# Designing a minibinder for an oyster ficolin-like protein

Our target is a ficolin-2-like protein from the oyster Saccostrea cucullata, possibly just one domain of it. The site spans several strands and their neighbouring helices and loops, mixing hydrophobic and charged residues. Nobody has measured binding here: every structure and outcome is a computed prediction.

Target sequence: MVRADCKDLLENGHTNSGVYEIYPNDNDPRPLSVYCDMTTMGGGWTVIQKRVDGSLSFNKDWETYKIGFGSPEQNVWIGNDIIHQLTKGNNSSLYVSITHQNGTSLFELYEKFAISNETEKYKLFLAGTAEGTL

Starting binder: MIYIPLMLHEDDGEEIVYYIRSDGSVYARDRNTGEAYLAYDRDGNEVDDIEISDDELEELLEADEDDDNIIDIRIRRR

Co-folded model of the target and the binder:
Amino acid sequence: MVRADCKDLLENGHTNSGVYEIYPNDNDPRPLSVYCDMTTMGGGWTVIQKRVDGSLSFNKDWETYKIGFGSPEQNVWIGNDIIHQLTKGNNSSLYVSITHQNGTSLFELYEKFAISNETEKYKLFLAGTAEGTL
Amino acid sequence: MIYIPLMLHEDDGEEIVYYIRSDGSVYARDRNTGEAYLAYDRDGNEVDDIEISDDELEELLEADEDDDNIIDIRIRRR
């Protein structure tokens, strides 16, 4: 059963949002715990960054951004290598949301998002019309 | 404006942080020099030679320290 990302989990019948284990790299048997959003716009979203409060600094160095830091239940960056593995097929969308203290939520949706591997310095590829309420 | 930090990338030994701006454009900041510039316009075109104002730079730097908003960034295969 393929479990490379949250879309695979959704297609396998996991319909509740929460923390799941995924296997994003075929050559690495170690699982990664991520938060899956199974409800927004049909679900299947793998959370790559979350900030819920100021308890974790995001002013990290290269190696820490490469590996990832934080926790999928709280503040997290899942790691540049993992994001590359998840997006290397050049067929991923990016959903960005911000929720203000007063409960107001805004979002942007980009149709295409990827980053390169470390050799190519995790170069950003972002394309498609931004859509949303930001 | 709201700036949402996205990732770290290196170019010629310079560490770059990308920020998604609330108008849909994408900004970059060189962590070594402190300089910031527009990287992609809101139509998705890569741009160059566009400086940001001192006020915009200040807003962008404040976004790195924002702890009042919940930020949530996700990807999905199409």

The binder's fifth strand, residues 70 to 77, pairs with the target strands around Ile48 and Tyr95, while its first strand meets target Trp62, Trp77 and Leu124. This design is the current lead as we begin, and all mutations are in the binder.

## 1. M7V/I73Y

What is the net effect of M7V/I73Y? A predicted loss in binding. In the first strand, Met7 rests against target Trp77, Phe113, Ile115 and Leu124, a patch that valine scarcely reaches. In the fifth, Tyr73 keeps isoleucine's contacts and adds target Trp77. Either an underfilled patch or a crowded one could be responsible.

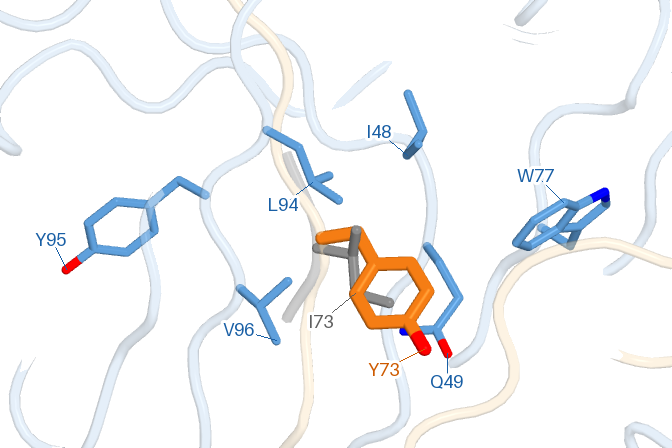
I73Y near target Ile48, Trp77 and Val96, with the old side chain gray, the new one orange and target residues blue. The close-ups each come from a single predicted structure, whose polar contacts are dashed; the discussion ignores those that don't recur across predictions.

## 2. R77T

Is R77T a favourable change? It is predicted to be neutral, so we keep arginine. At the end of the fifth strand, Arg77 forms salt bridges with target Asp5 and Asp8. Threonine offers a hydrogen bond to Asp5 instead, which may partly compensate.

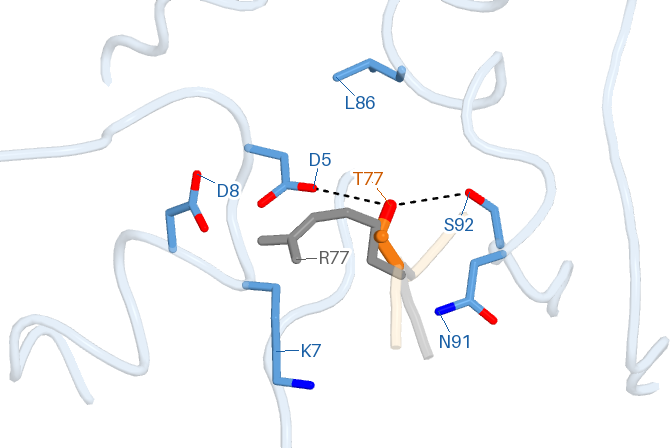
R77T beside target Asp5, Lys7 and Asp8.

## 3. I73K/R78F

Does I73K/R78F damage the interface? Yes, predicted binding suffers. Lys73 hydrogen-bonds to target Gln49 but loses Leu94, while the terminal Phe78 rests against target Lys112, removing a like-charge pairing. Placing lysine's charge among hydrophobic residues is a plausible cost, though we cannot separate the mutations.

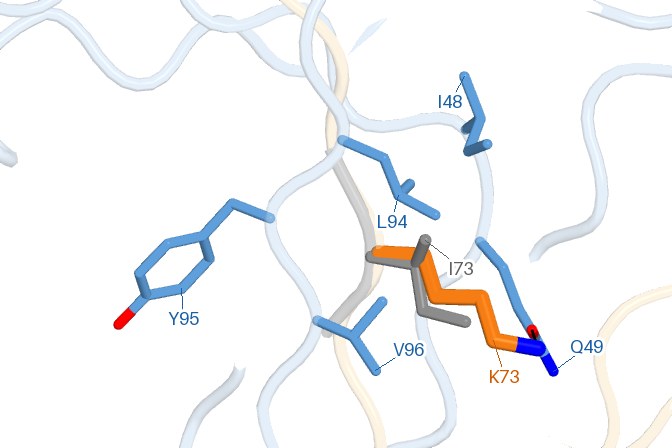
I73K among target Ile48, Gln49, Leu94 and Val96.

## 4. L6V/G44L

What does L6V/G44L do to binding overall? No net effect is predicted. Shortening Leu6 in the first strand gives up target Leu124, while the new loop residue Leu44 reaches target Tyr110, Ala127 and Ala130. These changes may cancel, or both may matter little.

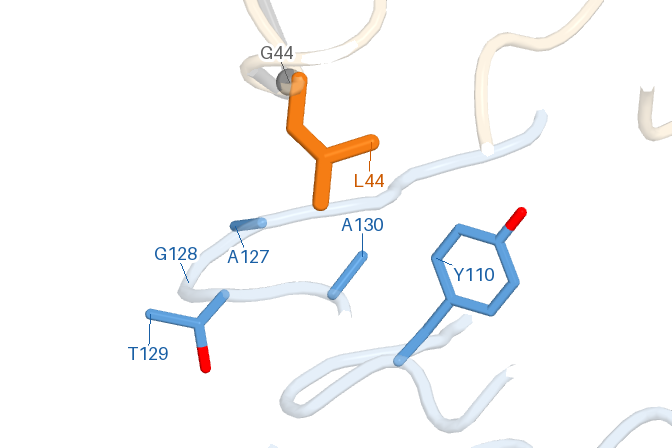
G44L near target Tyr110, Ala127 and Ala130.

## 5. E15G/I71Y/R77L

Could you say whether E15G/I71Y/R77L is favourable? The prediction says no. Tyr71 adds fifth-strand contacts with target Gln49 and Ile98, but Leu77 forfeits the salt bridges to target Asp5 and Asp8. Gly15 loses a faint contact with target Trp62 and may loosen the binder's second strand. Any of them could contribute.

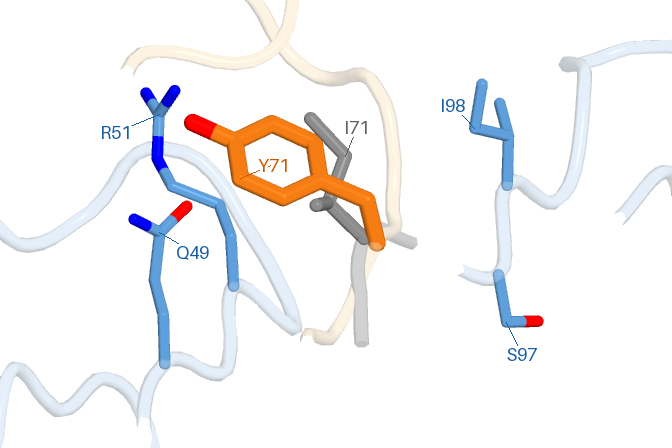
I71Y beside target Gln49, Arg51 and Ile98.

## 6. L8Y

Would L8Y harm the interface? No, binding is expected to hold, without improving. In the first strand, tyrosine keeps leucine's contact with target Tyr65 and adds Asp61, but the backbone hydrogen bond to target Asn80 disappears. It looks like an even trade.

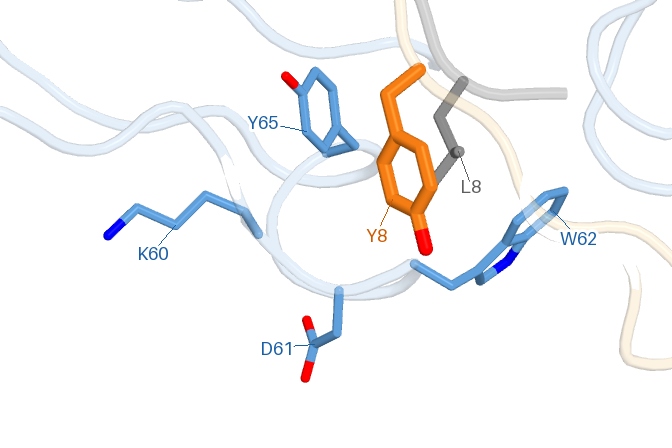
L8Y near target Asp61 and Tyr65.

## 7. E10K/R74N/R77F

Where does E10K/R74N/R77F leave us? With weaker predicted binding. Lys10 loses target Lys121, and Asn74 loses target Asp37, Trp45 and Tyr95. Phe77 leaves the target's aspartates for Ile48, Leu86 and Phe113, previously the partners of binder Ile75. The fifth strand appears to slide along the site, so blame is hard to assign.

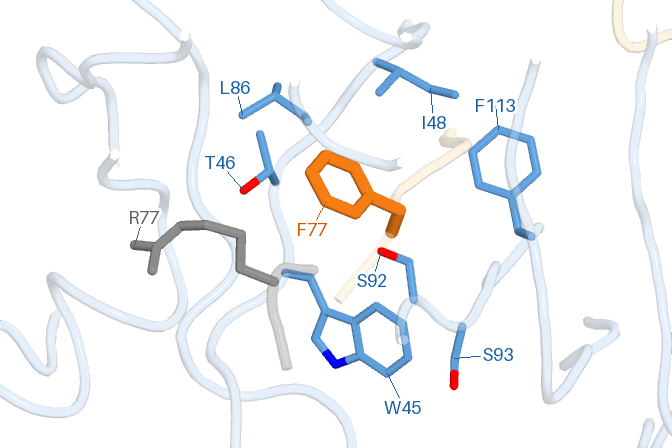
R77F near target Ile48, Leu86 and Phe113, with the old binder laid onto the new pose.

## 8. R74E

Is R74E good for binding? Yes, it is predicted to be favourable, and this design becomes the current lead. Arg74 has a salt bridge to target Asp37 and a hydrogen bond to Thr40. Glutamate surrenders these and puts like charges together, while staying against target Trp45, Val47 and Tyr95.

That local chemistry does not explain the gain. Adjustments elsewhere might: binder Pro5 now meets target Phe58, and binder Met7 meets target Tyr122.

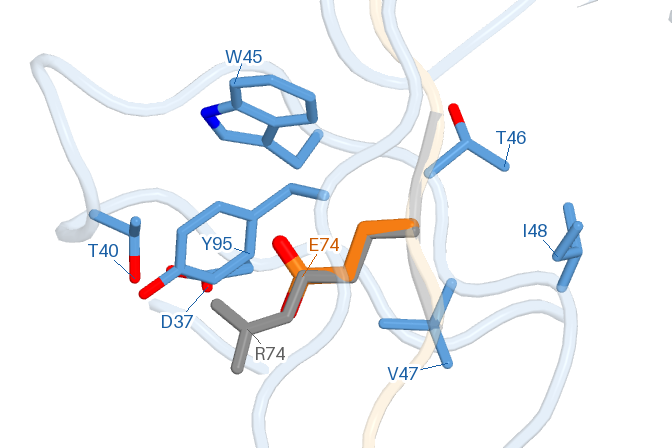
R74E beside target Asp37, Trp45, Val47 and Tyr95.

## 9. H9A/I70T

Does H9A/I70T weaken the interface? No, predicted binding holds level, and the current lead stays. Ala9 keeps histidine's contact with target Tyr122. Thr70 switches its backbone pairing from target Thr99 to Gln101 and touches His100, while binder Ile71 lets go of target Arg51. This end of the fifth strand seems able to rearrange cheaply.

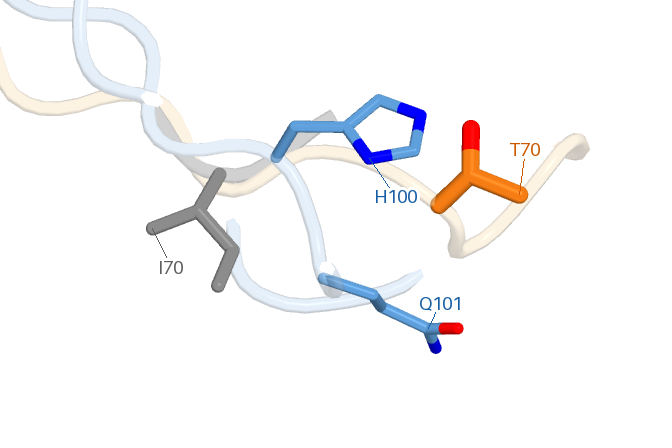
I70T near target His100 and Gln101, with the old binder laid onto the new pose.

## 10. D23E

What is the net result of D23E? A loss in predicted binding. Asp23, in a binder loop, only grazes target Glu108 and Leu134, and the longer glutamate grazes just Glu108. The charge is unchanged, and such faint contacts do not explain the decline.

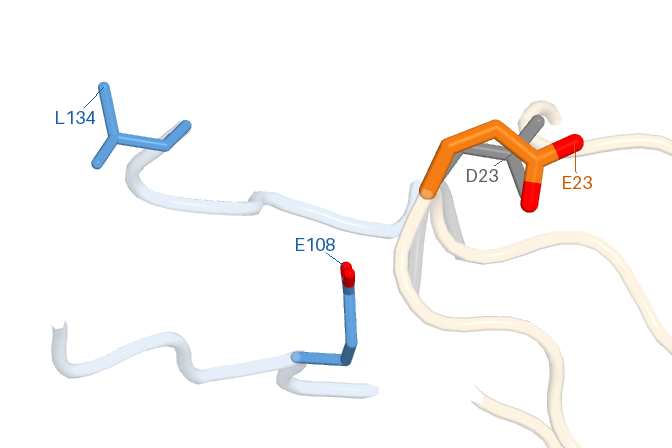
D23E near target Glu108 and Leu134.

## 11. E15D

Would you call E15D favourable? No, predicted binding is far worse. Glu15 merely brushes target Trp62, and aspartate has no lasting contact. Yet the binder repositions, and its first strand loses contacts with target Phe58 and Tyr122. Aspartate, like the glycine tried earlier, suits strands poorly, so the cost may lie in the binder's own fold.

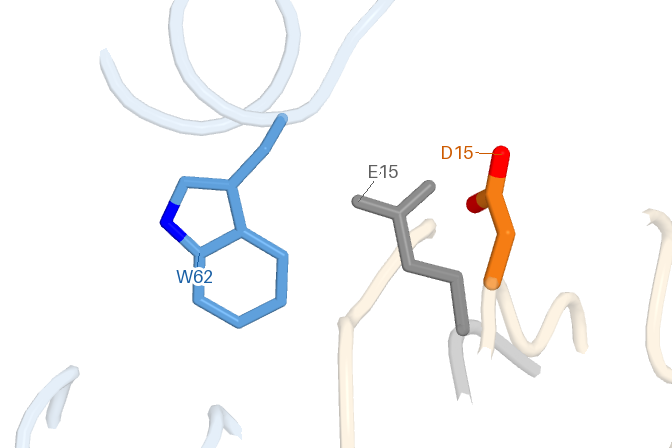
E15D near target Trp62.

## 12. D72I

Can you tell whether D72I hurts the interface? Yes, binding is expected to suffer. Asp72 forms a salt bridge with target Lys50. Isoleucine instead lies against target Val47 and Lys50, keeping the backbone pairing with Ser97. Some first-strand contacts also go, and in this setting the new packing apparently fails to cover the losses.

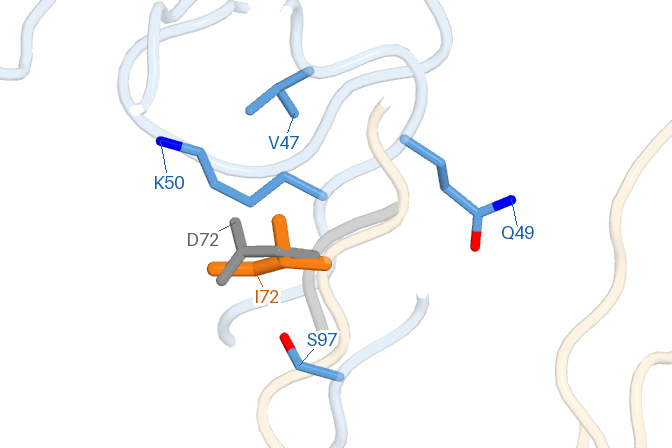
D72I beside target Val47, Lys50 and Ser97.

## 13. H9A

What does H9A do on its own? It has no net effect on predicted binding, and the current lead stands. Either side chain touches target Tyr122, suggesting that the histidine ring is dispensable. Elsewhere, binder Met7 gains hydrophobic contacts while the start of the fifth strand loses backbone pairing.

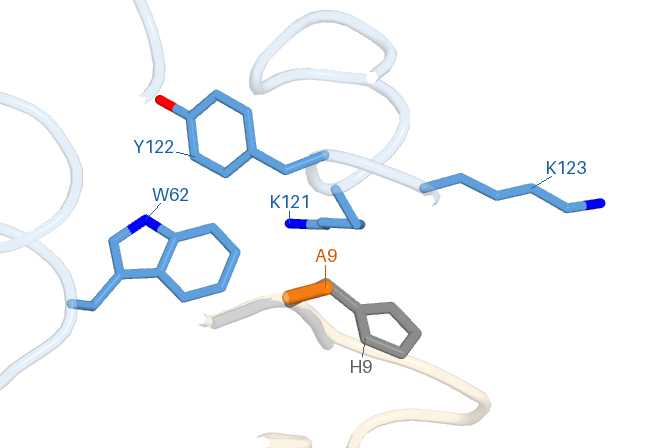
H9A beside target Lys121 and Tyr122.

## 14. D23S

Is D23S a helpful mutation? No, the predicted loss is large. Serine skims target Glu108 and Leu134 just as aspartate does, yet the binder settles differently on the site. Since glutamate also fares worse, aspartate's length and charge together may support the binder's loop, although the contacts cannot establish that.

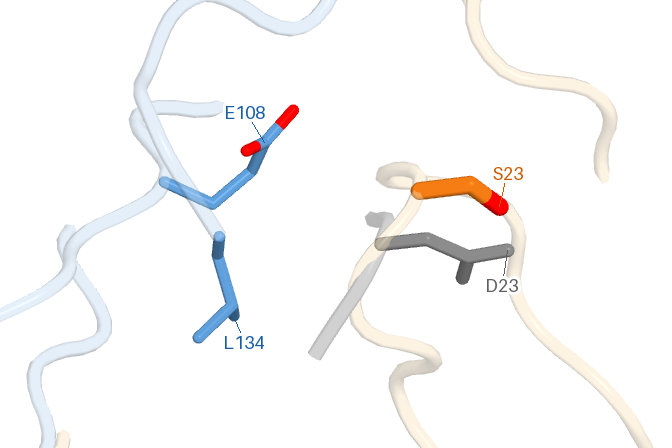
D23S near target Glu108 and Leu134.

## 15. E10A/N69D

Does E10A/N69D damage the interface? Yes, predicted binding suffers badly. Glu10 lies against target Trp62 and holds Lys121 through a salt bridge and backbone pairing; alanine retains only a trace of the Trp62 contact. Loop residue Asp69 gains a hydrogen bond to target His100. Other first-strand contacts vanish too, which casts suspicion on E10A without isolating it.

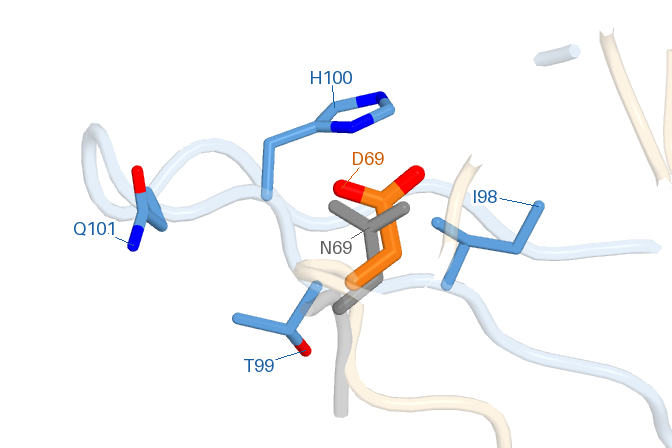
N69D beside target Ile98 and His100.

## 16. I70T/I71T/D72I

What is the net effect of I70T/I71T/D72I? A predicted gain in binding, making this the current lead. Backbone pairing with target Thr99, Arg51 and Ser97 survives. Thr71 now leans on target Ile98 rather than Arg51, and Ile72 again trades its salt bridge for contact with target Val47 and Lys50.

Remember that D72I alone does worse. Threonines favour strands and are more polar than isoleucines, so perhaps they make a hydrophobic neighbour easier to accommodate. The credit belongs to the combination.

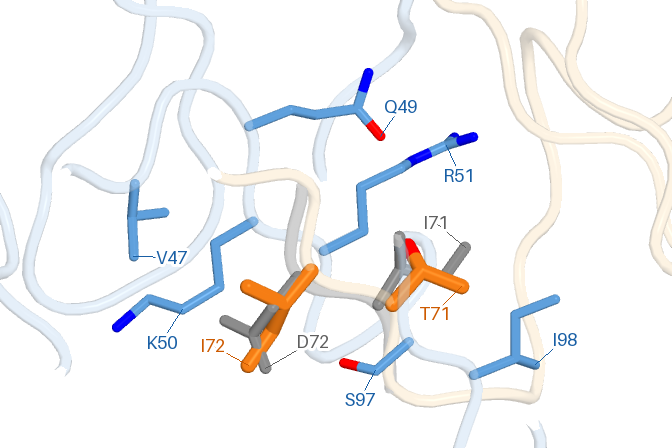
D72I and I71T among target Val47, Lys50, Arg51 and Ile98.

## 17. I73F

Is I73F favourable? No, modelled binding weakens. Phenylalanine preserves the backbone pairing with target Ile48 and Gln49 and still touches Val96, but loses Leu94. Together with the tyrosine and lysine designs, this suggests that isoleucine's branched shape matters as well as its hydrophobicity.

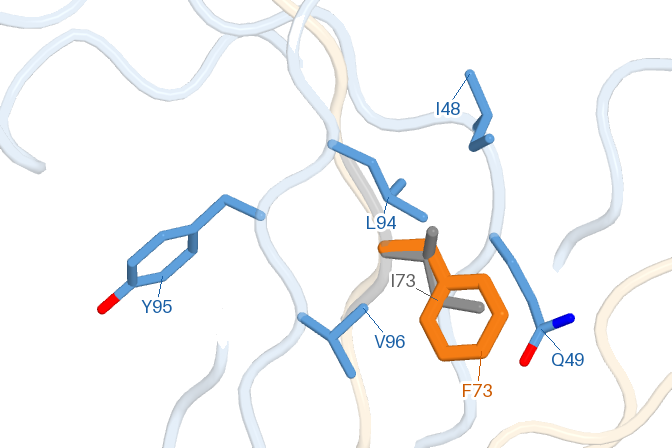
I73F among target Ile48, Leu94 and Val96.

## 18. H9A/E35R

Would H9A/E35R harm the interface? No, it is predicted to benefit binding, and we keep both mutations. Ala9 still touches target Tyr122, while position 35, in the binder's fourth strand, has no stable target contact before or after. Hydrogen bonds appear from binder Gly24 to target Glu108 and from binder Arg31 to target Asn59. H9A alone is neutral in an earlier lead, so E35R or the pairing may be responsible, presumably indirectly.

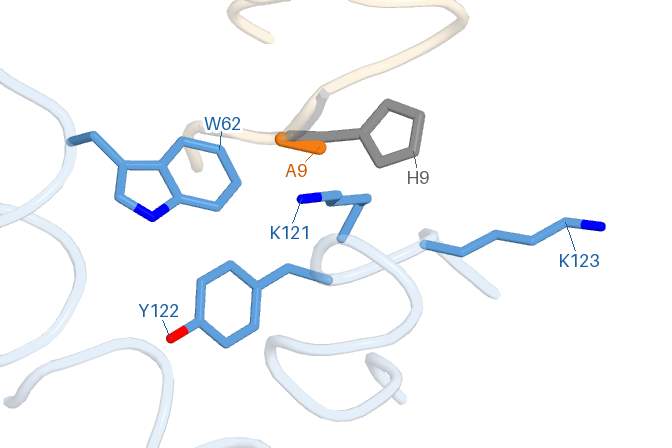
H9A near target Trp62, Lys121 and Tyr122.

## What does this target want from a binder?

The best design carries H9A/E35R/I70T/I71T/D72I/R74E. Its modelled interface is confident, and it is predicted to bind far better than the start.

Final binder: MIYIPLMLAEDDGEEIVYYIRSDGSVYARDRNTGRAYLAYDRDGNEVDDIEISDDELEELLEADEDDDNTTIIEIRRR

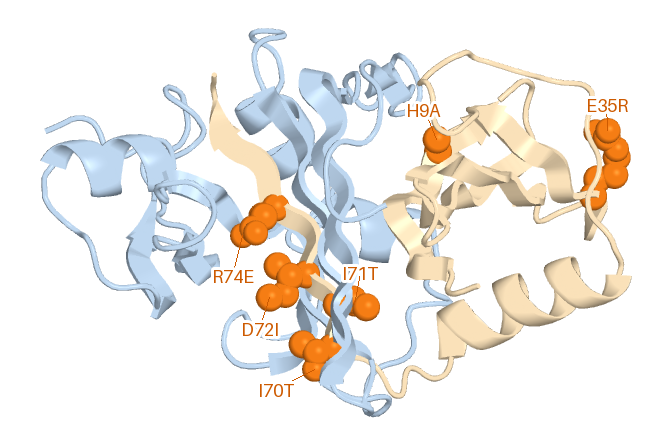
The final complex, with the target pale blue, the binder pale orange and side chains that differ from the start as orange spheres.

The predictions favour a binder strand that pairs its backbone with the target on both sides. Along it, branched hydrophobic Ile73 and Ile75 meet the target patch around Ile48 and Leu94. Thr70, Thr71 and Ile72 are favoured as a set, and glutamate beats arginine at 74 despite the nearby target Asp37. Binder position 77 accepts arginine or threonine, both able to bond with target Asp5.

In the first strand, the favoured designs keep a long hydrophobic Met7 against target Trp77 and Ile115, and an acidic Glu10 against target Lys121, though neither is tested alone. Alanine suffices at binder position 9, accompanied in the best design by arginine at 35.

The predictions argue against aromatic or charged residues at binder position 73, against D72I without its neighbouring threonines, and against casually replacing binder Glu15 or Asp23. Even a conservative mutation can be costly at a residue that makes little contact with the target.